Designing an antibody against an archaeal Trm112 family protein

The target is a Trm112 family protein from a Nitrosopumilales archaeon. The antibody meets it along a largely polar stretch of helices and a connecting loop.

Target sequence: MRRSMLDILACPIDKYYPLELIEIDTAEDKIIKENVIKEGILFCSQCSRFYPIIEEIPVMLPDELRDKEKDIQFLQKWQEKIPSKIIKNGNPWHL

Starting antibody Fv: VH: EVHLQQSGPELVKPGASVKMSCKTSGYTSTTYRIHWMKQSHGKSLEWIGGILTNTGETTYNQKFKVRATLTVGRSSSTAYMDLRSLTSEDSAVYYCVRTEIIKGKLKVVWGAGTTVTVSS VL: DIVLTQSPGSLTVSLGQRATISCRASESLLIVNTNLLHWYQQKPGQSPKLLIYRGSNLAFGIPARFNGSGSGTDFALTINPVEADDVATYFCQQQLDLYRTFGGGTKLEIK

The predicted pose of the binder on its target:
Amino acid sequence: MRRSMLDILACPIDKYYPLELIEIDTAEDKIIKENVIKEGILFCSQCSRFYPIIEEIPVMLPDELRDKEKDIQFLQKWQEKIPSKIIKNGNPWHL
Amino acid sequence: EVHLQQSGPELVKPGASVKMSCKTSGYTSTTYRIHWMKQSHGKSLEWIGGILTNTGETTYNQKFKVRATLTVGRSSSTAYMDLRSLTSEDSAVYYCVRTEIIKGKLKVVWGAGTTVTVSS
Amino acid sequence: DIVLTQSPGSLTVSLGQRATISCRASESLLIVNTNLLHWYQQKPGQSPKLLIYRGSNLAFGIPARFNGSGSGTDFALTINPVEADDVATYFCQQQLDLYRTFGGGTKLEIK
Repeated sequence: MRRSMLDILACPIDKYYPLELIEIDTAEDKIIKENVIKEGILFCSQCSRFYPIIEEIPVMLPDELRDKEKDIQFLQKWQEKIPSKIIKNGNPWHL
Repeated sequence: EVHLQQSGPELVKPGASVKMSCKTSGYTSTTYRIHWMKQSHGKSLEWIGGILTNTGETTYNQKFKVRATLTVGRSSSTAYMDLRSLTSEDSAVYYCVRTEIIKGKLKVVWGAGTTVTVSS
Repeated sequence: DIVLTQSPGSLTVSLGQRATISCRASESLLIVNTNLLHWYQQKPGQSPKLLIYRGSNLAFGIPARFNGSGSGTDFALTINPVEADDVATYFCQQQLDLYRTFGGGTKLEIK
């Protein structure tokens, strides 16, 4: 995900804007001269939902379309980089 | 190769405070969690808490929350633990620890420990 | 809090024999298909050293004579064959979330 995308993204559930970005793995794309988020989280401070960014793609889906097992594995993988408000209290699920 | 360099031993009186440090060297990432562990002589380890280095966000074991304060100096790559109101039960070795998963493998780095002796 | 109960508290074996150390958790450490249980070795005056992570995975640079087994609430560390360098205390540790707890430890001695 390009960091500039944050300017236009809102929570898909409650439409809250802006989302908080947690950068976990980033690189500069030398062609576009912009930081690209490879792994990260978009977080809604209003409903406490987190949306993983996996391989540059944000997973901005309603709860019924989310994959609980993949989301839990993502949180475990990156727990040493993710704030406790998400790890312990994030929605739709947490560790 | 990441290394954690801890401050030297502390000899203090009951009721005093100590502040110990844990400096990261060989570091290439801006965000990671530093955990702090207590080990009394001949005993197991107790988790004190952790601090996220980029935000300073902390999580504490409730047992230590009143007397322990974790901080970070981002520009110096140094995490700190301040322990207050020390008693003889606080005499222990205190470790800082960094844990990551890299390419599916667990990587754990321990400091050498800071020995705190509380003498009457 | 997740309680880890290690047994035995101490263990004496002969060189070349098998040593088995158990760790029982008060709740399951299995999340999806991953056991969040690690084993550490600690020699006197030293920091703990990771031996086994996620139940059964050998840590970098650890000899294959160390083996982790079990799932859910019941785990074991096996050392076979035991060598003189293995005299140490062994701890299990859970990493289910940010909160860490450790077993009480098992002291291994050679007779």

H: and L: mark the antibody's heavy and light chains, each numbered sequentially, and unprefixed residues belong to the target. All structures and binding effects here are computed rather than measured, so they may be mistaken. Each step is compared with the baseline, the best design so far.

In CDR-L3, L:Asp97 lies against Lys88 and forms a salt bridge with it. What happens on changing L: aspartate 97 to phenylalanine?

Prediction: The complex is strongly destabilized. The ring rests on Leu95, but this greasy contact apparently cannot repay the lost charge pair.

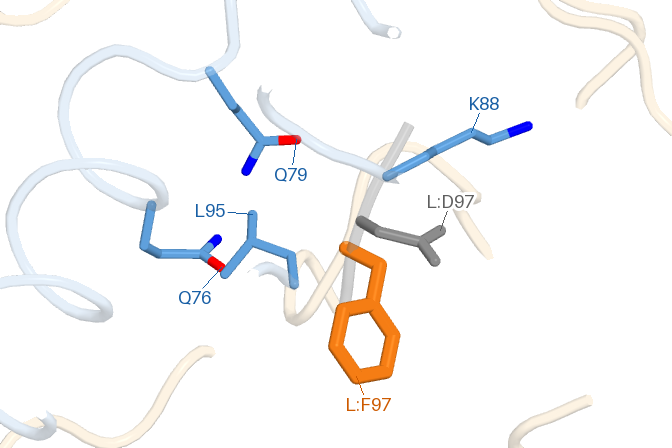
L: aspartate 97 to phenylalanine near Lys88 and Leu95, with the old side chain gray, the new one orange and target residues blue. Throughout, dashed lines are the polar contacts of just the one model drawn; the text follows the consensus of the predictions, so the two can differ.

Next door, L:Leu98 nestles against Gln79, Ser84 and Ile87. How does L: leucine 98 to threonine fare?

Prediction: It comes out far behind, with no reliable docking arrangement. Threonine is shorter and more polar, and probably cannot fill the space leucine occupies.

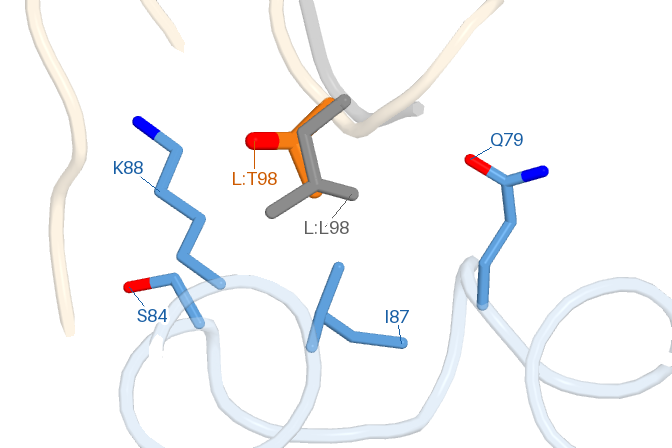
L: leucine 98 to threonine, with Gln79, Ser84 and Ile87.

H:Arg33 in CDR-H1 hydrogen-bonds to the backbone of Gln79, Glu80 and Ile82 and leans on Glu80. What if H: arginine 33 to glutamine accompanies L: aspartate 97 to arginine, at the position facing Lys88?

Prediction: The modelled interface deteriorates sharply, and the antibody's placement becomes uncertain. Glutamine lacks arginine's reach and charge, while L:Arg97 may repel Lys88. Either could be responsible.

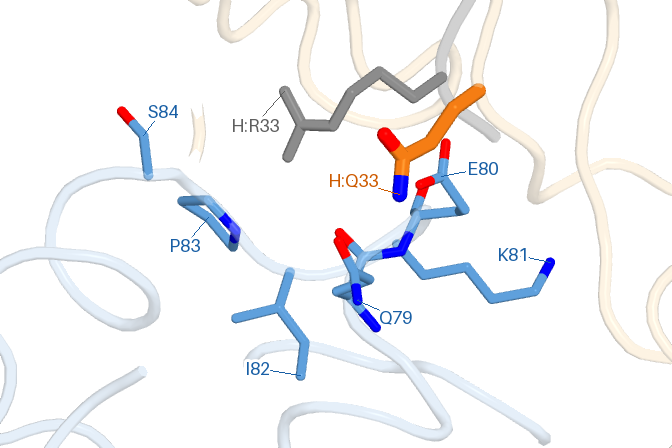
H: arginine 33 to glutamine, overlaid on the baseline pose near Gln79, Glu80 and Ile82.

H:Ile101 in CDR-H3 touches Lys77, and L:Val32 in CDR-L1 touches Glu69 and Gln73. What comes of H: isoleucine 101 to asparagine with L: valine 32 to phenylalanine?

Prediction: The pair falls far behind and yields no trustworthy pose. The ring may crowd the helix, or asparagine may sit poorly against Lys77's hydrocarbon stem.

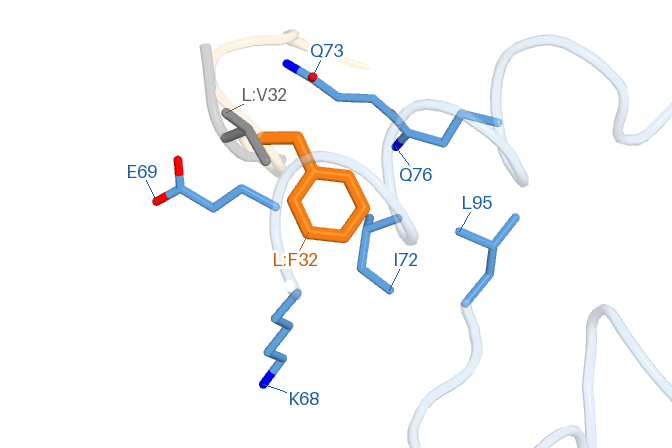
L: valine 32 to phenylalanine, overlaid on the baseline pose near Glu69 and Gln73.

H:Ser29 in CDR-H1 hydrogen-bonds to Lys81. What about H: serine 29 to leucine, together with H: isoleucine 101 to threonine beside Lys77?

Prediction: The design comes out about level, and the baseline stays. Neither new residue keeps a lasting hold on the target, though H:Thr59 gains a hydrogen bond to Ser84. The old contacts seem dispensable, or else that gain offsets them.

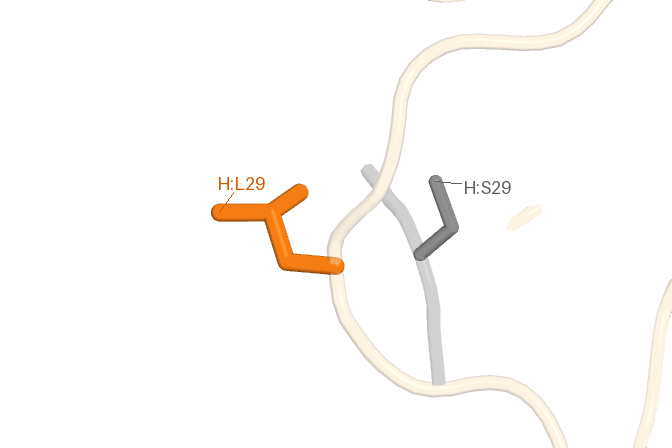
H: serine 29 to leucine, with the old antibody overlaid on the new pose and no target residue close enough to draw.

H:Glu57 in CDR-H2 rests on Pro83 and Ser84, hydrogen-bonding to the latter's side chain and backbone. What does H: glutamate 57 to aspartate do?

Prediction: It stabilizes the complex and joins the baseline. Aspartate keeps the bonds to Ser84, though it loses touch with Pro83. A shorter acid plausibly makes the same bonds with less flexibility to give up.

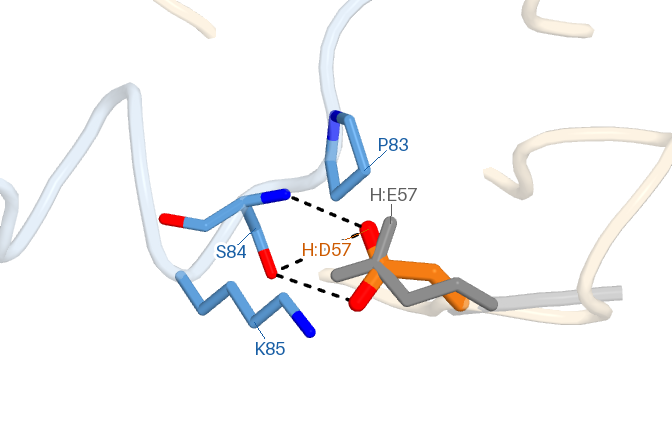
H: glutamate 57 to aspartate, with Pro83 and Ser84.

In this baseline L:Asp97 lies against Leu95, while L:Leu36 in CDR-L1 rests on Gln76. How does L: leucine 36 to asparagine fare alongside L: aspartate 97 to phenylalanine?

Prediction: The modelled interface deteriorates. L:Asn36 hydrogen-bonds to Gln76 and the ring meets Leu95, but H:Arg33 and L:Leu98 both let go of Gln79. Given the first step, phenylalanine is the likelier cause.

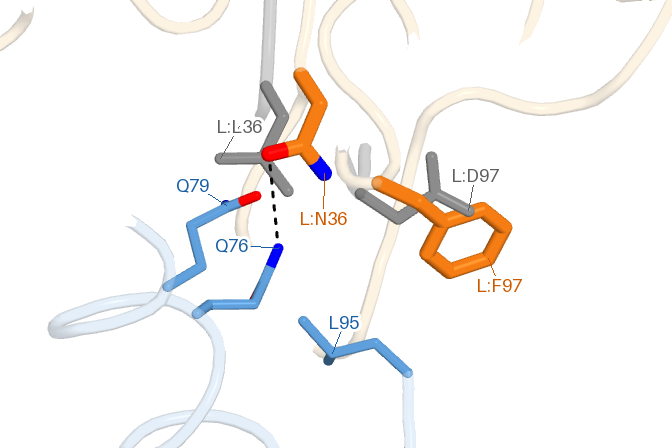
L: leucine 36 to asparagine and L: aspartate 97 to phenylalanine, with Gln76, Gln79 and Leu95.

In CDR-L3, L:Gln95 hydrogen-bonds to Glu80 and makes a backbone hydrogen bond with Gln76, while L:Leu96 grazes Gln76, Gln79 and Leu95. What follows from L: glutamine 95 to leucine plus L: leucine 96 to glycine?

Prediction: The complex is greatly destabilized, although H:Asp57 gains contact with Pro83. L:Leu95 only brushes Gln79, and the glycine makes no lasting contact. Lost polar bonds and a floppier loop are both plausible causes.

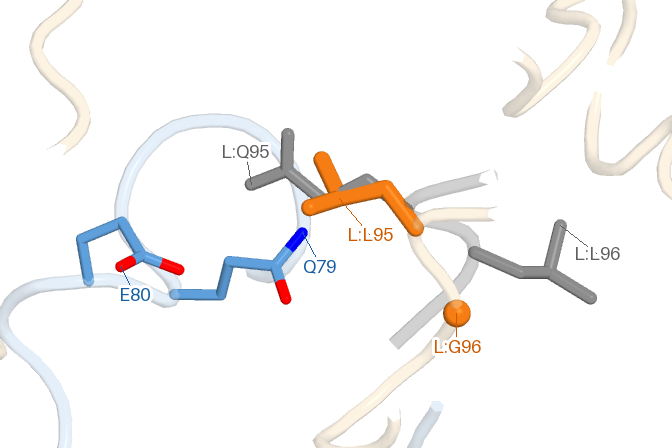
L: glutamine 95 to leucine and L: leucine 96 to glycine, with Gln79 and Glu80.

H:Leu52 in CDR-H2 lies across Lys81 and Pro83, and H:Asp57 holds Ser84. What if H: leucine 52 to glutamine is paired with H: aspartate 57 to glutamate?

Prediction: The result is far behind, without a dependable pose. Restoring glutamate undoes an earlier gain, but the starting design docks with it, so suspicion also falls on placing a polar amide against the nonpolar proline ring.

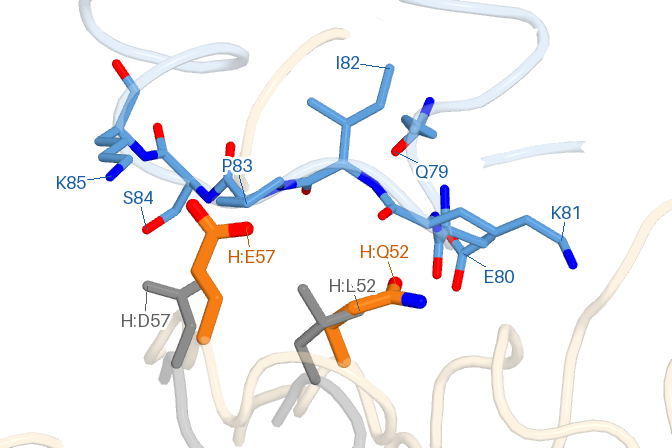
H: leucine 52 to glutamine and H: aspartate 57 to glutamate, overlaid on the baseline pose near Lys81, Pro83 and Ser84.

With L:Asp97 now touching Leu95, how does L: aspartate 97 to phenylalanine do by itself?

Prediction: The modelled interface deteriorates badly. The ring keeps the Leu95 contact, but L:Leu98 slips off Ser84, suggesting that bulk here disturbs the loop. The loss is milder when L:Asn36 is present, which hints that the asparagine helps.

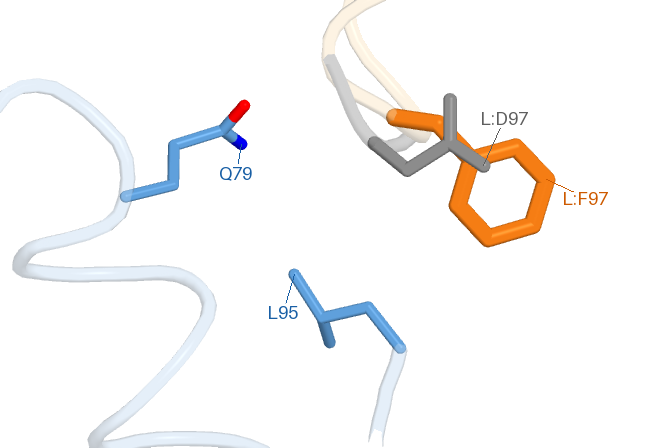
L: aspartate 97 to phenylalanine, with Gln79 and Leu95.

H:Arg33 grips the backbone around Glu80, while H:His35, also in CDR-H1, touches and hydrogen-bonds to that glutamate. What about H: arginine 33 to tyrosine with H: histidine 35 to tyrosine?

Prediction: The complex is severely destabilized, and no convincing pose emerges. The large, neutral rings probably cannot reproduce the close polar fit around Glu80, though their separate effects are unknown.

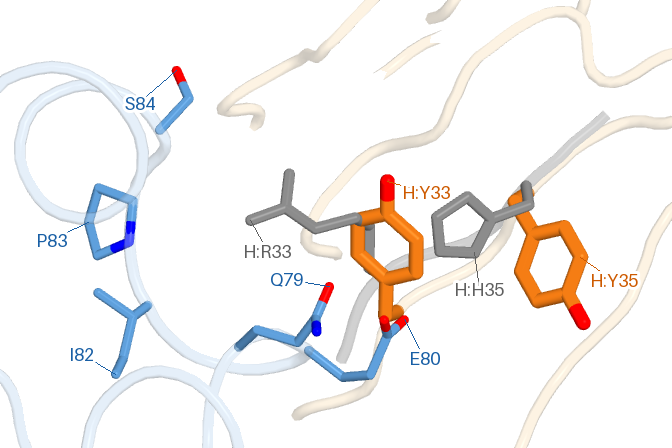
H: arginine 33 to tyrosine and H: histidine 35 to tyrosine, overlaid on the baseline pose near Gln79, Glu80 and Ile82.

Back in CDR-H2, H:Leu52 covers Lys81 and Pro83, and H:Thr58 just brushes Ser84. Where do H: leucine 52 to phenylalanine and H: threonine 58 to valine leave the design?

Prediction: It lands far behind, with its docking in doubt. Being nonpolar may not suffice at H:52 if the shape differs from leucine's, but the valine could also contribute.

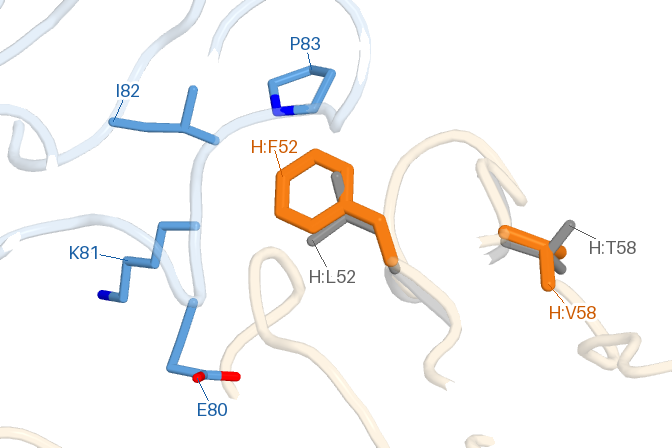
H: leucine 52 to phenylalanine and H: threonine 58 to valine, with Lys81 and Pro83.

H:Thr31 in CDR-H1 rests on Lys81, and H:His35 bonds to Glu80. What results from H: threonine 31 to tryptophan plus H: histidine 35 to lysine?

Prediction: The modelled interface deteriorates greatly, leaving no credible pose. Lysine complements Glu80 in charge but may miss histidine's geometry, and tryptophan may be too large beside Lys81.

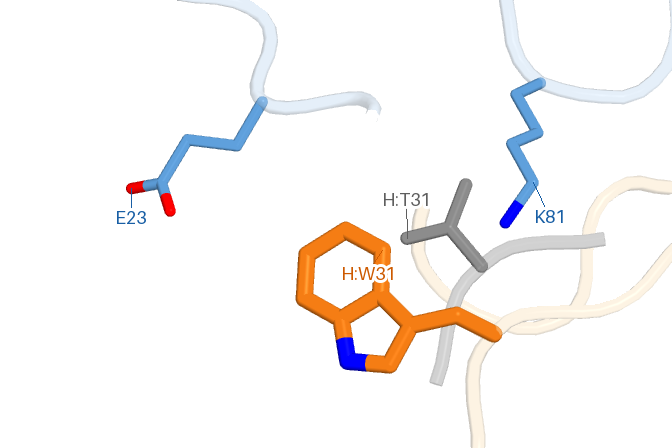
H: threonine 31 to tryptophan, overlaid on the baseline pose near Glu23 and Lys81.

L:Asp97 still lies against Leu95. How does a ring bearing a hydroxyl fare there, with L: aspartate 97 to tyrosine?

Prediction: It strongly destabilizes the complex. Like phenylalanine, tyrosine touches Leu95 while L:Leu98 loses Ser84, so a hydroxyl seems no remedy for the added bulk and missing charge.

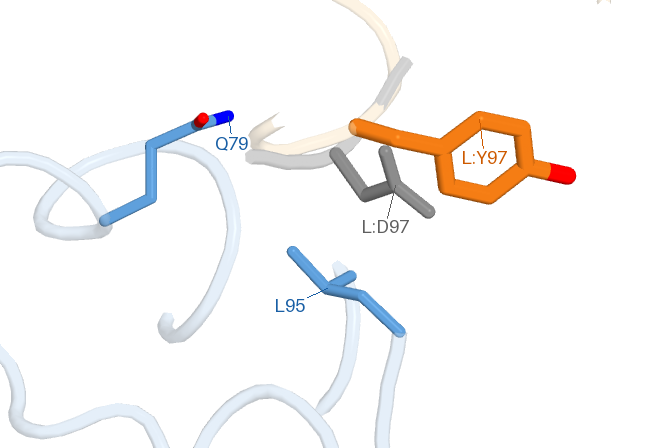
L: aspartate 97 to tyrosine, with Gln79 and Leu95.

L:Leu36 sits against Gln76. What is the effect of L: leucine 36 to phenylalanine alone?

Prediction: The design drops far behind and has no reliable placement. There is probably too little room for a rigid ring against this helix.

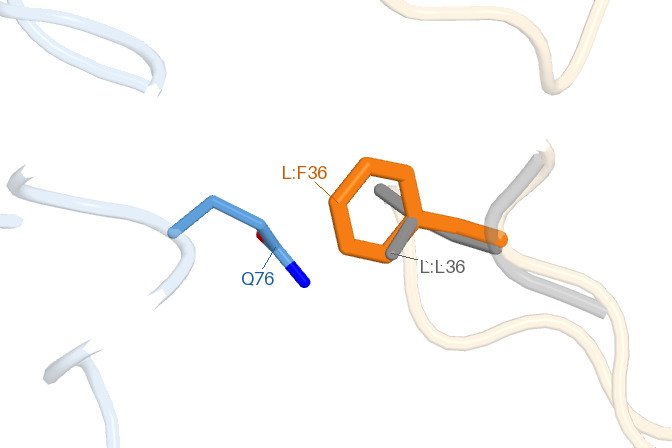
L: leucine 36 to phenylalanine, overlaid on the baseline pose near Gln76.

H:Thr53 in CDR-H2 has no persistent contact with the target. What does H: threonine 53 to proline do?

Prediction: It comes out ahead and is carried forward. Proline makes no lasting contact either, but H:Tyr32 now meets Glu80 and Lys81, and H:Asp57 reaches Pro83. Proline restricts the backbone and may hold the neighbouring residues in a better arrangement.

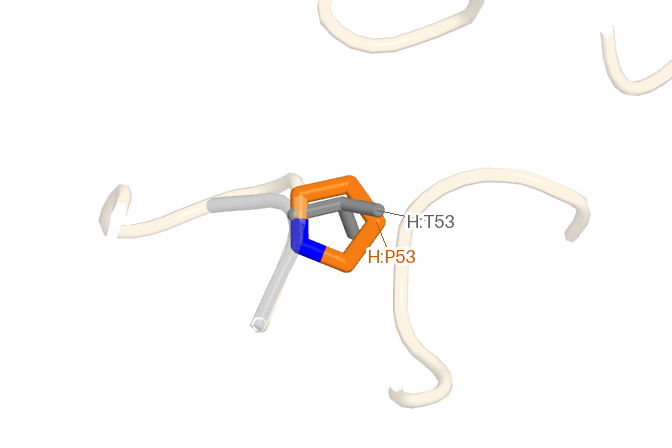
H: threonine 53 to proline, with no target residue close enough to draw.

L:Leu36 rests on Gln76, and L:Gln95 bonds with Gln76 and Glu80. What happens when L: leucine 36 to asparagine is combined with L: glutamine 95 to asparagine?

Prediction: The modelled interface improves, and both changes are kept. L:Asn36 touches and hydrogen-bonds to Gln76, while L:Asn95 trades the old bonds for a backbone hydrogen bond with Gln79. L:Ile31 and L:Thr34 close in on Gln76, and L:Asp97 regains its salt bridge with Lys88. Compact amides may let the light chain settle closer, though neither can be credited alone.

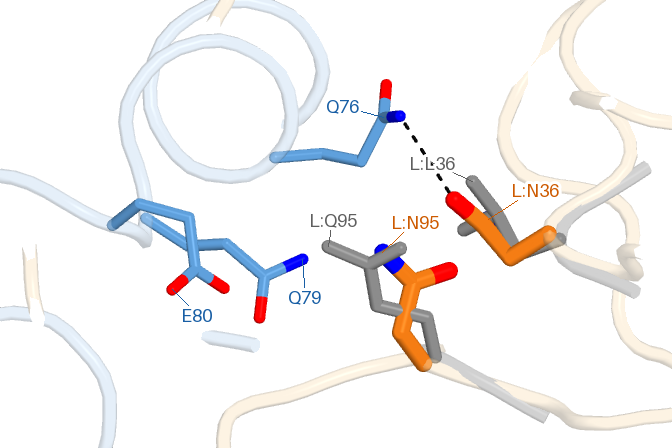
L: leucine 36 to asparagine and L: glutamine 95 to asparagine, with Gln76, Gln79 and Glu80.

The best design carries H:Pro53, H:Asp57, L:Asn36 and L:Asn95. It comes out far ahead of the start in the prediction, with a confidently modelled interface.

Final antibody Fv: VH: EVHLQQSGPELVKPGASVKMSCKTSGYTSTTYRIHWMKQSHGKSLEWIGGILPNTGDTTYNQKFKVRATLTVGRSSSTAYMDLRSLTSEDSAVYYCVRTEIIKGKLKVVWGAGTTVTVSS VL: DIVLTQSPGSLTVSLGQRATISCRASESLLIVNTNNLHWYQQKPGQSPKLLIYRGSNLAFGIPARFNGSGSGTDFALTINPVEADDVATYFCQQNLDLYRTFGGGTKLEIK

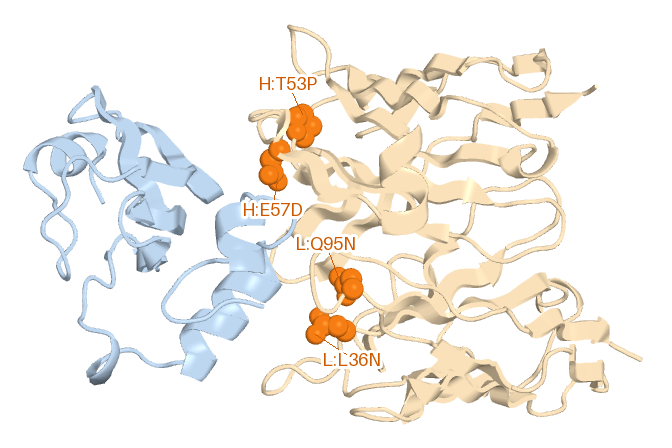
The whole final complex, with the target pale blue, the antibody pale orange and side chains that differ from the start as orange spheres.

The predictions favor a close polar fit around Glu80: arginine at H:33 to grip the loop's backbone, histidine at H:35 for a hydrogen bond, and L:Arg100, never varied here, for a salt bridge. Flanking this, they favor leucine at H:52 against Lys81 and Pro83, and at L:98 against Gln79, Ser84 and Ile87. Aspartate suits H:57 beside Ser84 and L:97 near Lys88. Asparagines at L:36 and L:95 work as a pair toward Gln76 and Gln79, and proline at H:53 seems to help indirectly.

The predictions argue against new aromatic bulk, most clearly at L:36 and L:97, and against shrinking L:Leu98 to threonine. Replacing the residues around Glu80 in CDR-H1 also looks risky, although those changes come only in pairs. This surface appears to reward compact, well-aimed polar groups and loops held in shape.